Tuning a helical minibinder against adenylyl-sulfate kinase

The starting design is a 63-residue, three-helix minibinder modelled against adenylyl-sulfate kinase from Amycolatopsis. Every structure and binding effect described here is predicted by computation, not measured.

Target sequence: MILWLFGPPGAGKTTVAREIVRTHPEFAHLDTDQIGLCYPAPDDDQENHRVKSASLAALWPLYRDAGARGLVVSGNLRTAEDYGRYRLDGDKITLCRLRAEPEVHKERFLRRGRFTDLVGLCLEEAAALERTDFADCTVDTTHLSTADSAALVLERTGFAR

Starting design: METLSFADLVRKALEKNPDANDLRSLFAAVLDEYEEETGEPLPPEDFDFARRYVRRVLEEERR

The predicted pose of the binder on its target:
């Protein structure tokens, strides 16, 4: 079974995924930003969802055979079409979107110290995700630490039961 | 200490590479410029976001 955390840049998806695995070492973790580093990307798949999908499908069985009880995936999905490109046969995927109120999201993005002039683009992308409905659940991290966000994700999804 | 404008990095990459007229070549030049300016490679978690901005710049240049 697979838990997928997604959200715009600065949403904390990788940090929350790492916290989940830190507290549940029976889970494996894969980050699609890392496994998607395969360029040049195709013109019709600039975010490498085909490569990401093939890589997840190849790697997860290896981790499961090594004893992992579940897989936590971190990586953004901008649209239902992006998610529709993934082929992880036989495994239930629970999609969890991380979000925060724009002021808090802006502060978190700026604190990273990269792309500070592009915070407008980041907030545009966050707003676009707010208008989507393909997530199985949404966790509002506005007032939560990383640890509390991870705990709430697990509670809302039942992934660690 | 440093205020790293990504828009300025992209502009500088274009100036240094006037033949970089597609996303692949311009983004490669931007990655080189980022590492030159900061001393570190762009973290992988930022590649998709950075590419989307670079793509916008290319689309605006083609108008």
């Amino acid at each position: 079974m697979i838990l997928w955390l997604f959200g715009p840049p600065g949403a904390g998806k990788t940090t929350v995924a790492r916290e989940i695995v830190r507290t549940h070492p029976e889970f494996a973790h894969l980050d699609t930003d890392q496994i998607g580093l395969c360029y040049p990307a195709p013109d019709d798949d600039q975010e490498n969802h085909r490569v990401k999908s093939a890589s997840l499908a190849a790697l997860w069985p290896l981790y499961r055979d090594a004893g992992a009880r579940g897989l936590v995936v971190s990586g953004n999905l901008r649209t239902a079409e992006d998610y529709g490109r993934y082929r992880l046969d036989g495994d239930k995927i629970t999609l969890c979107r991380l979000r925060a109120e724009p002021e808090v999201h802006k502060e978190r993005f700026l604190r990273r110290g990269r792309f500070t002039d592009l915070v407008g683009l980041c907030l545009e992308e966050a707003a676009a995700l707010e208008r989507t409905d393909f997530a199985d659940c949404t966790v509002d991290t506005t007032h939560l630490s990383t640890a509390d966000s991870a705990a709430l994700v697990l509670e809302r999804t039942g992934f660690a039961r | 200490m440093e205020t790293l404008s990504f828009a300025d990095l992209v502009r500088k990459a274009l100036e240094k590479n006037p033949d970089a007229n597609d996303l692949r070549s311009l983004f490669a030049a931007v990655l080189d410029e980022y590492e030159e300016e900061t001393g570190e490679p762009l973290p992988p978690e930022d590649f998709d976001f950075a590419r989307r901005y670079v793509r916008r710049v290319l689309e605006e240049e083609r108008r």

Helix 3 supplies most of the interface. Its Phe49 nestles among target residues including Pro9, Phe109 and Leu118, while its Phe47 rests on the target's Leu37 and Tyr39. Around them, binder Glu45, Asp46, Asp48, Arg52 and Arg56 form salt bridges. The start of helix 1 adds backbone hydrogen bonds to target Asp117.

Each variant is built on the best design so far, called the reference, and compared with it.

Problem: What comes of Ser5Ala in the binder's opening loop, together with Pro44Val and Asp48Leu in helix 3?

Solution: The variant ranks worse than the starting design. Binder Ala5 cannot keep serine's hydrogen bond to target Asp117, and Leu48 gives up the salt bridge to target Lys52, lying against the target's charged Asp33 instead. Val44 touches target Leu37 as proline does. The lost polar pairings may be the cost, but no substitution is tested alone.

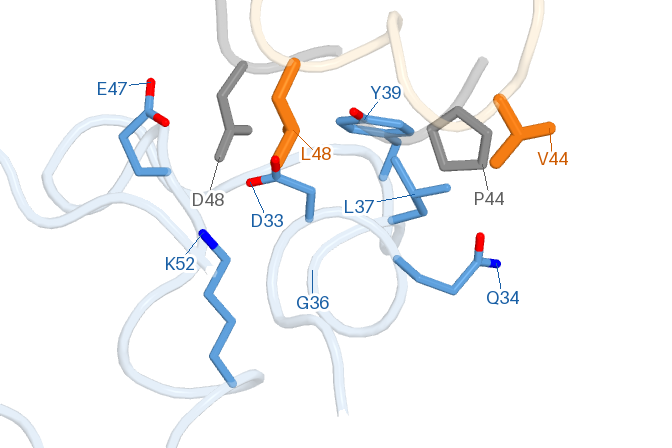
Asp48Leu and Pro44Val near target Asp33, Leu37 and Lys52, with old side chains gray, new ones orange and target residues blue. The close-ups each come from a single predicted structure, whose polar contacts are dashed; the description keeps to bonds found in a majority of the models.

Problem: How does Ala50Leu, in helix 3, fare?

Solution: It outperforms the starting design in silico and becomes the reference. Both side chains touch target Phe115, but leucine offers the ring more nonpolar surface, a plausible source of the gain. The binder's Leu4 also picks up backbone hydrogen bonds to target Gly113 and Phe115, while binder Phe6 and Phe49 lose touch with that ring.

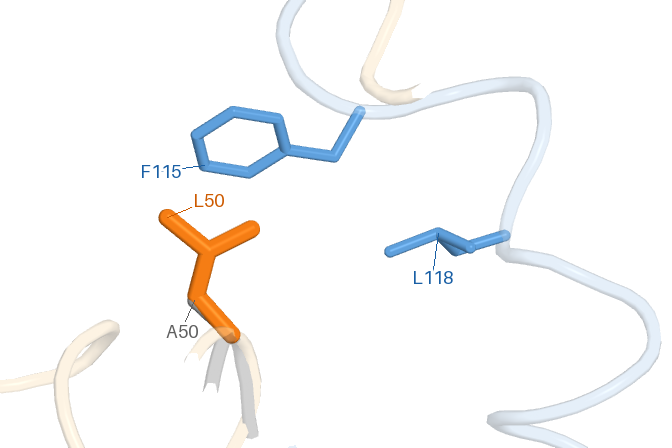
Ala50Leu beside target Phe115 and Leu118.

Problem: What does Phe6Ile do at the start of helix 1?

Solution: The ranking is essentially unchanged, so the reference stays. Isoleucine keeps the backbone hydrogen bond to target Asp117 and the contact with target Leu118, and also reaches target Phe115, although the binder's opening loop sheds some contacts. An aromatic ring appears dispensable here.

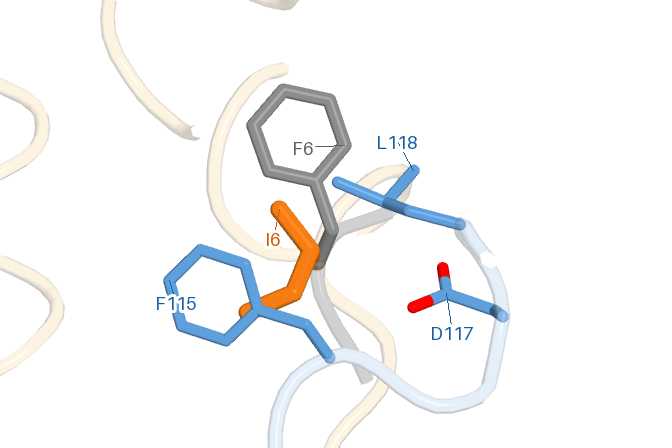
Phe6Ile with target Phe115, Asp117 and Leu118.

Problem: What about Phe6Leu combined with Tyr53Trp in helix 3?

Solution: This pair ranks far worse. Binder Leu6 makes the same contacts as phenylalanine. Trp53 still lies against target Leu118 and Leu121 but lacks tyrosine's hydrogen bond to target Glu125. A bulkier ring without that bond is a reasonable suspect, though the leucine may contribute.

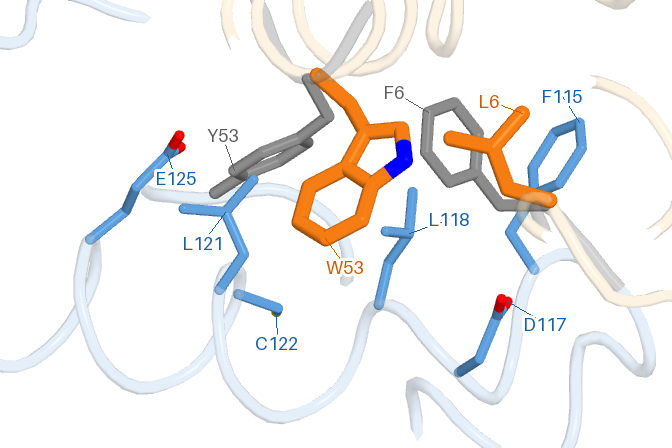
Tyr53Trp and Phe6Leu with target Asp117, Leu118, Leu121 and Glu125.

Problem: How do Ala7Arg in helix 1 and Arg24Tyr in helix 2 work together?

Solution: They underperform the reference in silico. Binder residue 7 keeps its backbone hydrogen bond to target Asp117, and residue 24 trades a glancing contact with target Pro40 for packing against target Tyr39. Binder Pro44 leaves target Leu37, but the contacts offer no clear explanation.

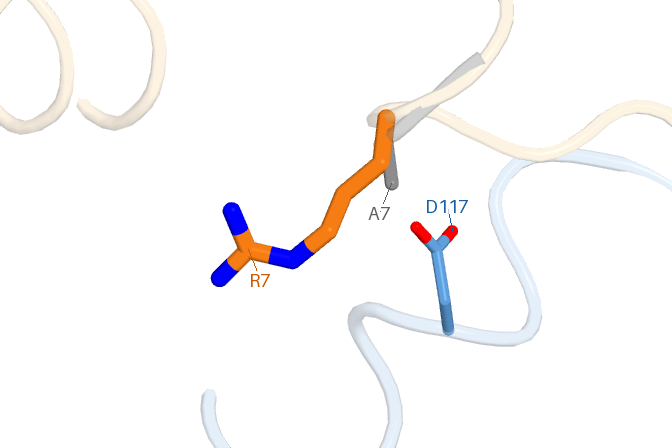
Ala7Arg next to target Asp117.

Problem: What happens when Phe6Ile is joined by Asp48Arg and Arg55Gln in helix 3?

Solution: The variant ranks far worse and cannot be placed reliably on the target. In the reference, binder Asp48 pairs with target Lys52 and hydrogen bonds to target Tyr39, while Arg55 only grazes target Gln46. Since Phe6Ile alone is neutral, a positive charge facing that lysine is a likely cause, though it is not isolated.

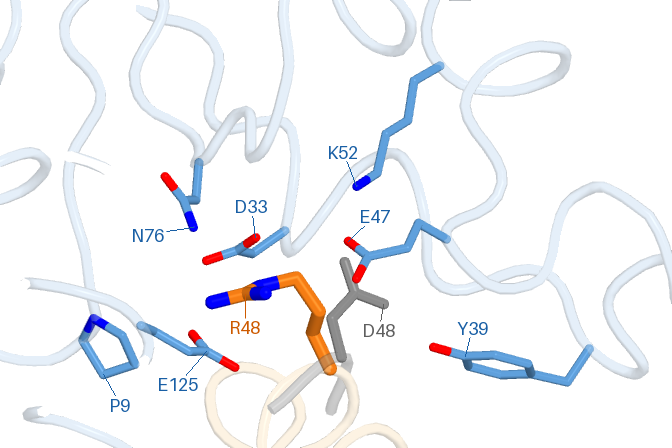
Asp48Arg among target Asp33, Tyr39, Glu47 and Lys52.

Problem: Where does Arg52His, in helix 3, leave the design?

Solution: It ranks worse. The binder's arginine forms salt bridges with target Glu47 and Glu125, whereas histidine, shorter and mostly neutral, only touches target Arg78. Those bridges seem to outweigh any repulsion between the two arginines.

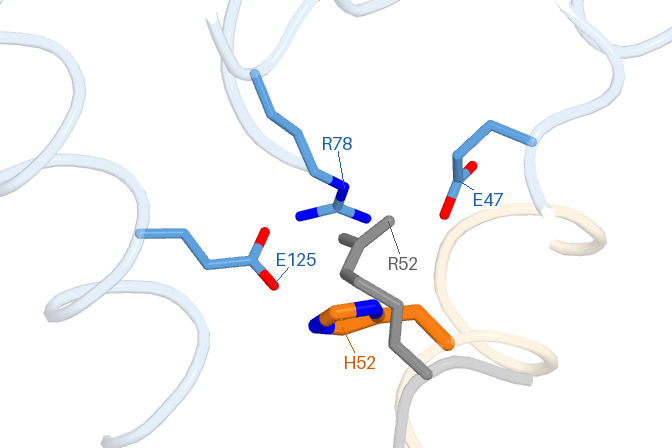
Arg52His with target Glu47, Arg78 and Glu125.

Problem: What is the effect of Phe47Val in the same helix?

Solution: The variant ranks about level with the reference and is not kept. Valine still reaches target Leu37 and Tyr39, suggesting that a smaller hydrophobic side chain is enough for this patch.

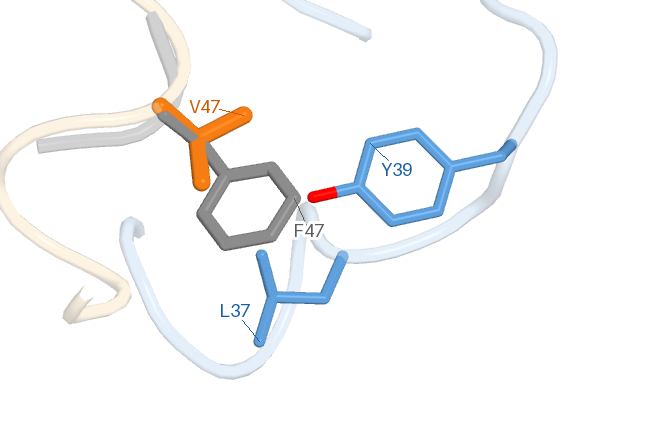
Phe47Val against target Leu37 and Tyr39.

Problem: How does the design respond to Phe6Asn in helix 1?

Solution: It underperforms in silico by a wide margin, with no dependable binding arrangement predicted. The reference's phenylalanine covers target Leu118 while its backbone bonds to target Asp117. Given that isoleucine is tolerated, small, polar asparagine probably lacks the hydrophobic surface needed here.

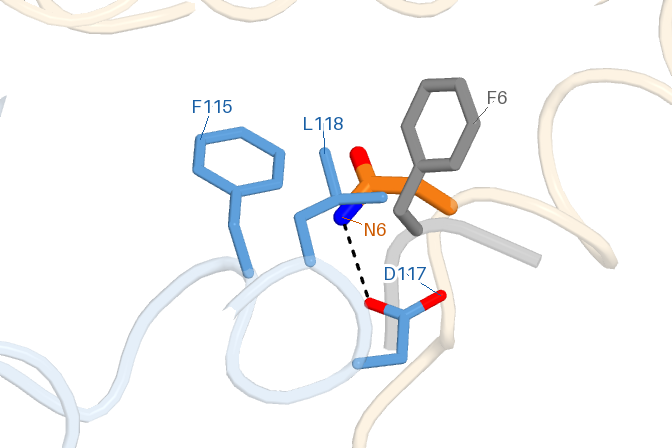
Phe6Asn with target Phe115, Asp117 and Leu118.

Problem: What follows from Glu45Arg, a charge reversal early in helix 3?

Solution: The ranking hardly moves, and the reference stands. The salt bridge to target Arg114 disappears, and the new arginine sits near the target's positive Arg112. That looks unfavorable, so either the bridge matters little or new packing, such as binder Phe6 on target Phe115, compensates.

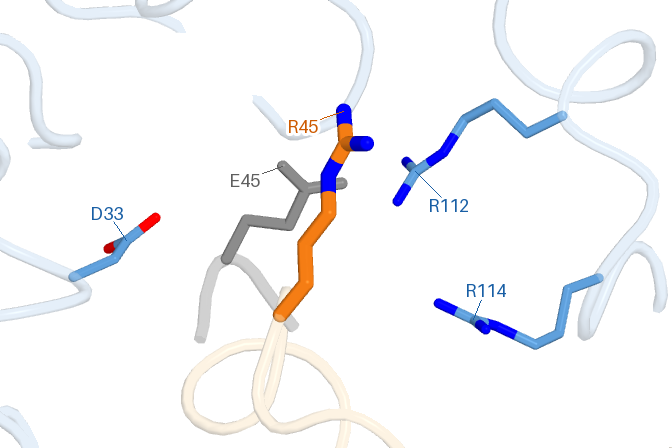
Glu45Arg near target Asp33, Arg112 and Arg114.

Problem: How does Phe6Trp compare with the reference?

Solution: It ranks worse. Tryptophan adds a hydrogen bond to the backbone of target Arg114 and packing against target Phe115 and Asp117. However, binder Thr3 and Leu4 lose contacts with that target loop. The neutral Phe6Ile shares those losses, so they do not explain the result; the larger ring may simply fit less comfortably.

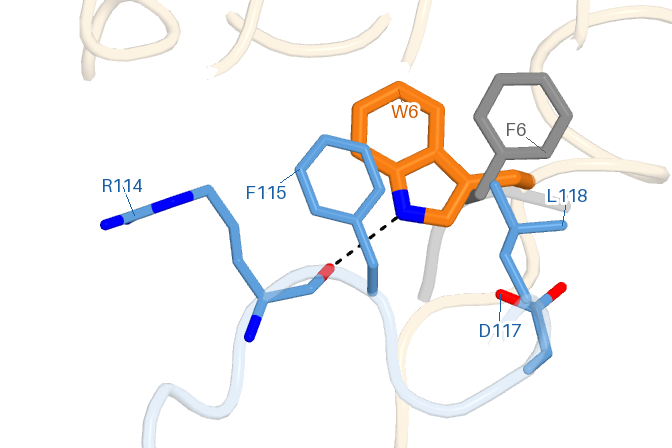
Phe6Trp with target Arg114, Phe115, Asp117 and Leu118.

Problem: What do Pro44Ala and Tyr53His, both in helix 3, do as a pair?

Solution: They outperform the reference in silico, and both are carried forward. Binder Ala44 keeps contact with target Gln34 but not Leu37. His53 stays against target Leu118 and Leu121, without the hydrogen bond to target Glu125. Elsewhere, binder Phe6 and Asp46 gain packing on target Phe115 and Arg114, respectively. Smaller side chains may let the binder settle better, but neither substitution can claim the credit alone.

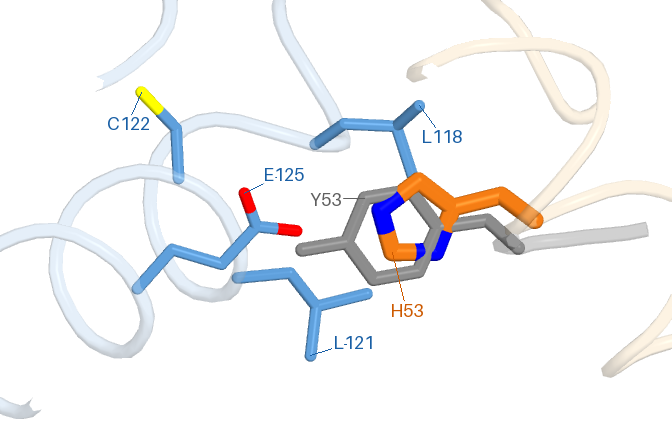
Tyr53His beside target Leu118, Leu121, Cys122 and Glu125.

Problem: What results from Ala7Gly in helix 1 with Phe49Met and Leu50Arg in helix 3?

Solution: The combination ranks far worse. Binder Gly7 keeps its backbone bond to target Asp117, and Met49 occupies phenylalanine's pocket. Arg50 still touches target Phe115 but brings positive charge close to target Arg112 and Arg114, and binder Asp46 loses its salt bridge to the latter. Repulsion is a plausible cause, though the flexibility of glycine and methionine could also hurt.

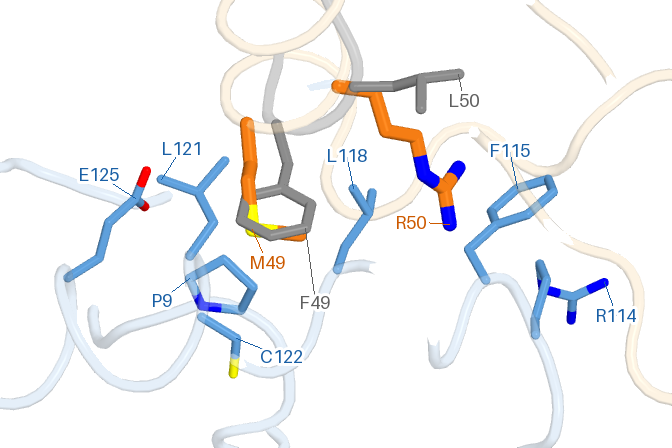
Phe49Met and Leu50Arg with target Pro9, Arg114, Phe115 and Leu118.

Problem: How do Leu42Phe, in the loop before helix 3, and Arg51Tyr, within that helix, fare?

Solution: Together they underperform heavily in silico. Binder Phe42 keeps leucine's contact with target Phe115, but binder Tyr34 and Asp46 lose theirs. Tyr51 stays on target Tyr39 and exchanges arginine's hydrogen bonds with target Gln46 for bonding to the backbone of target Ala41. Either crowding by the new phenylalanine or that exchange could be responsible.

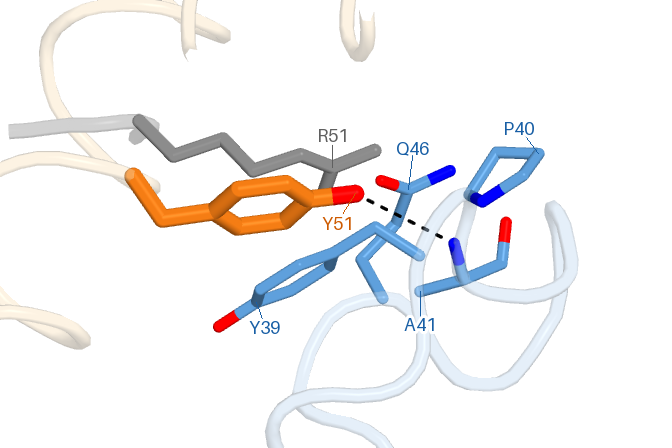
Arg51Tyr with target Tyr39, Pro40, Ala41 and Gln46.

Problem: What does Leu31Arg do in helix 2?

Solution: It ranks better and becomes the reference. Neither side chain makes lasting contact with the target, so the effect is presumably indirect. Binder Pro43 now meets target Arg114, and Ala44 meets target Leu37, which may reflect a small shift at the start of helix 3.

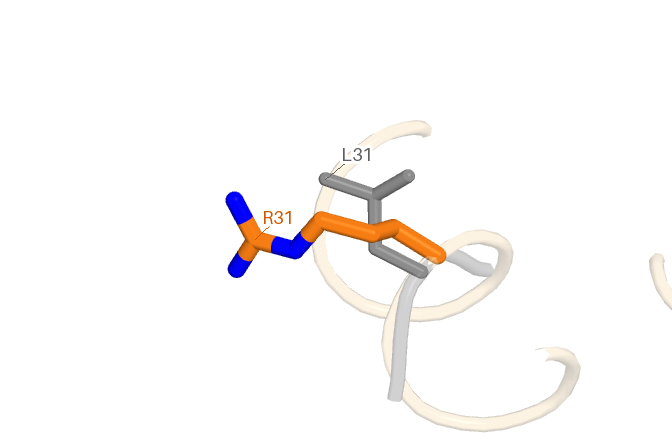
Leu31Arg, with no target residue close enough to be drawn.

Problem: What happens with Thr3Asp and Ser5Asn in the opening loop, plus Arg24Asn in helix 2?

Solution: The variant outperforms the reference in silico, and all three substitutions are kept. Binder Asn24 stays on target Pro40 and adds a hydrogen bond to the backbone of target Ala41. Asp3 leaves target Thr116 and only brushes Gly113, while Asn5 touches target Asp117 without serine's hydrogen bond. Binder His53 gains a hydrogen bond to target Glu125. The new bonds may outweigh the losses, but the contributions cannot be separated.

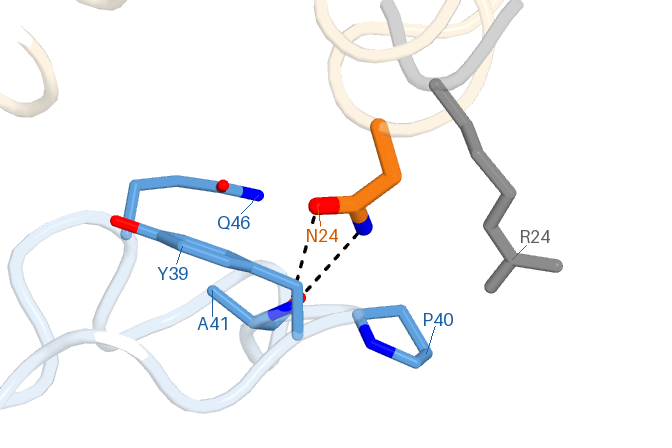
Arg24Asn with target Tyr39, Pro40, Ala41 and Gln46.

That variant is the best overall. It carries Thr3Asp, Ser5Asn, Arg24Asn, Leu31Arg, Pro44Ala, Ala50Leu and Tyr53His, ranks far better than the start, and has a confidently predicted interface.

Final design: MEDLNFADLVRKALEKNPDANDLNSLFAAVRDEYEEETGEPLPAEDFDFLRRHVRRVLEEERR

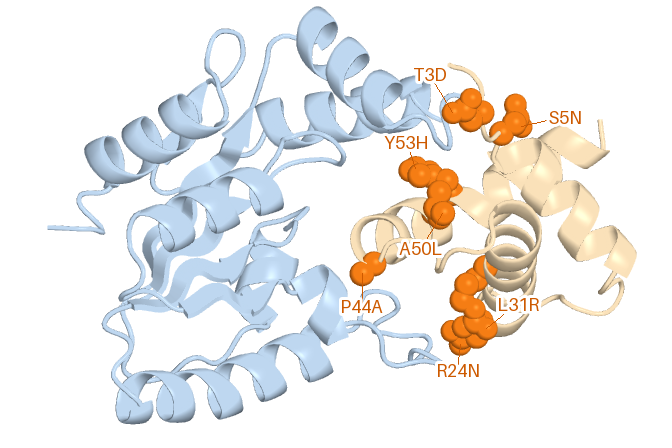
The final complex, with the target pale blue, the binder pale orange and side chains that differ from the start as orange spheres.

Against this target, the predictions favor a hydrophobic center bordered by matched polar groups. On the binder, that means leucine at 50 against target Phe115 and phenylalanine or isoleucine at 6 against target Leu118, with Phe49 retained in its pocket and the backbone of residues 6 and 7 holding target Asp117. Binder Arg52 is favored for bridging target Glu47 and Glu125. The best design also keeps Asp46 facing the target's arginines, Asp48 facing target Lys52 and Arg51 facing target Gln46, though none is tested alone.

Binder position 47 accepts valine, and 45 tolerates either charge. Arginine is favored at 31, away from the interface, while Ala44, His53 and Asn24 have support only in combinations. The predictions argue against asparagine or tryptophan at 6 and histidine at 52. More tentatively, they discourage tryptophan at 53, aromatic rings at 42 and 51 together, and positive charge at 48 or 50, where the target presents positive charges of its own.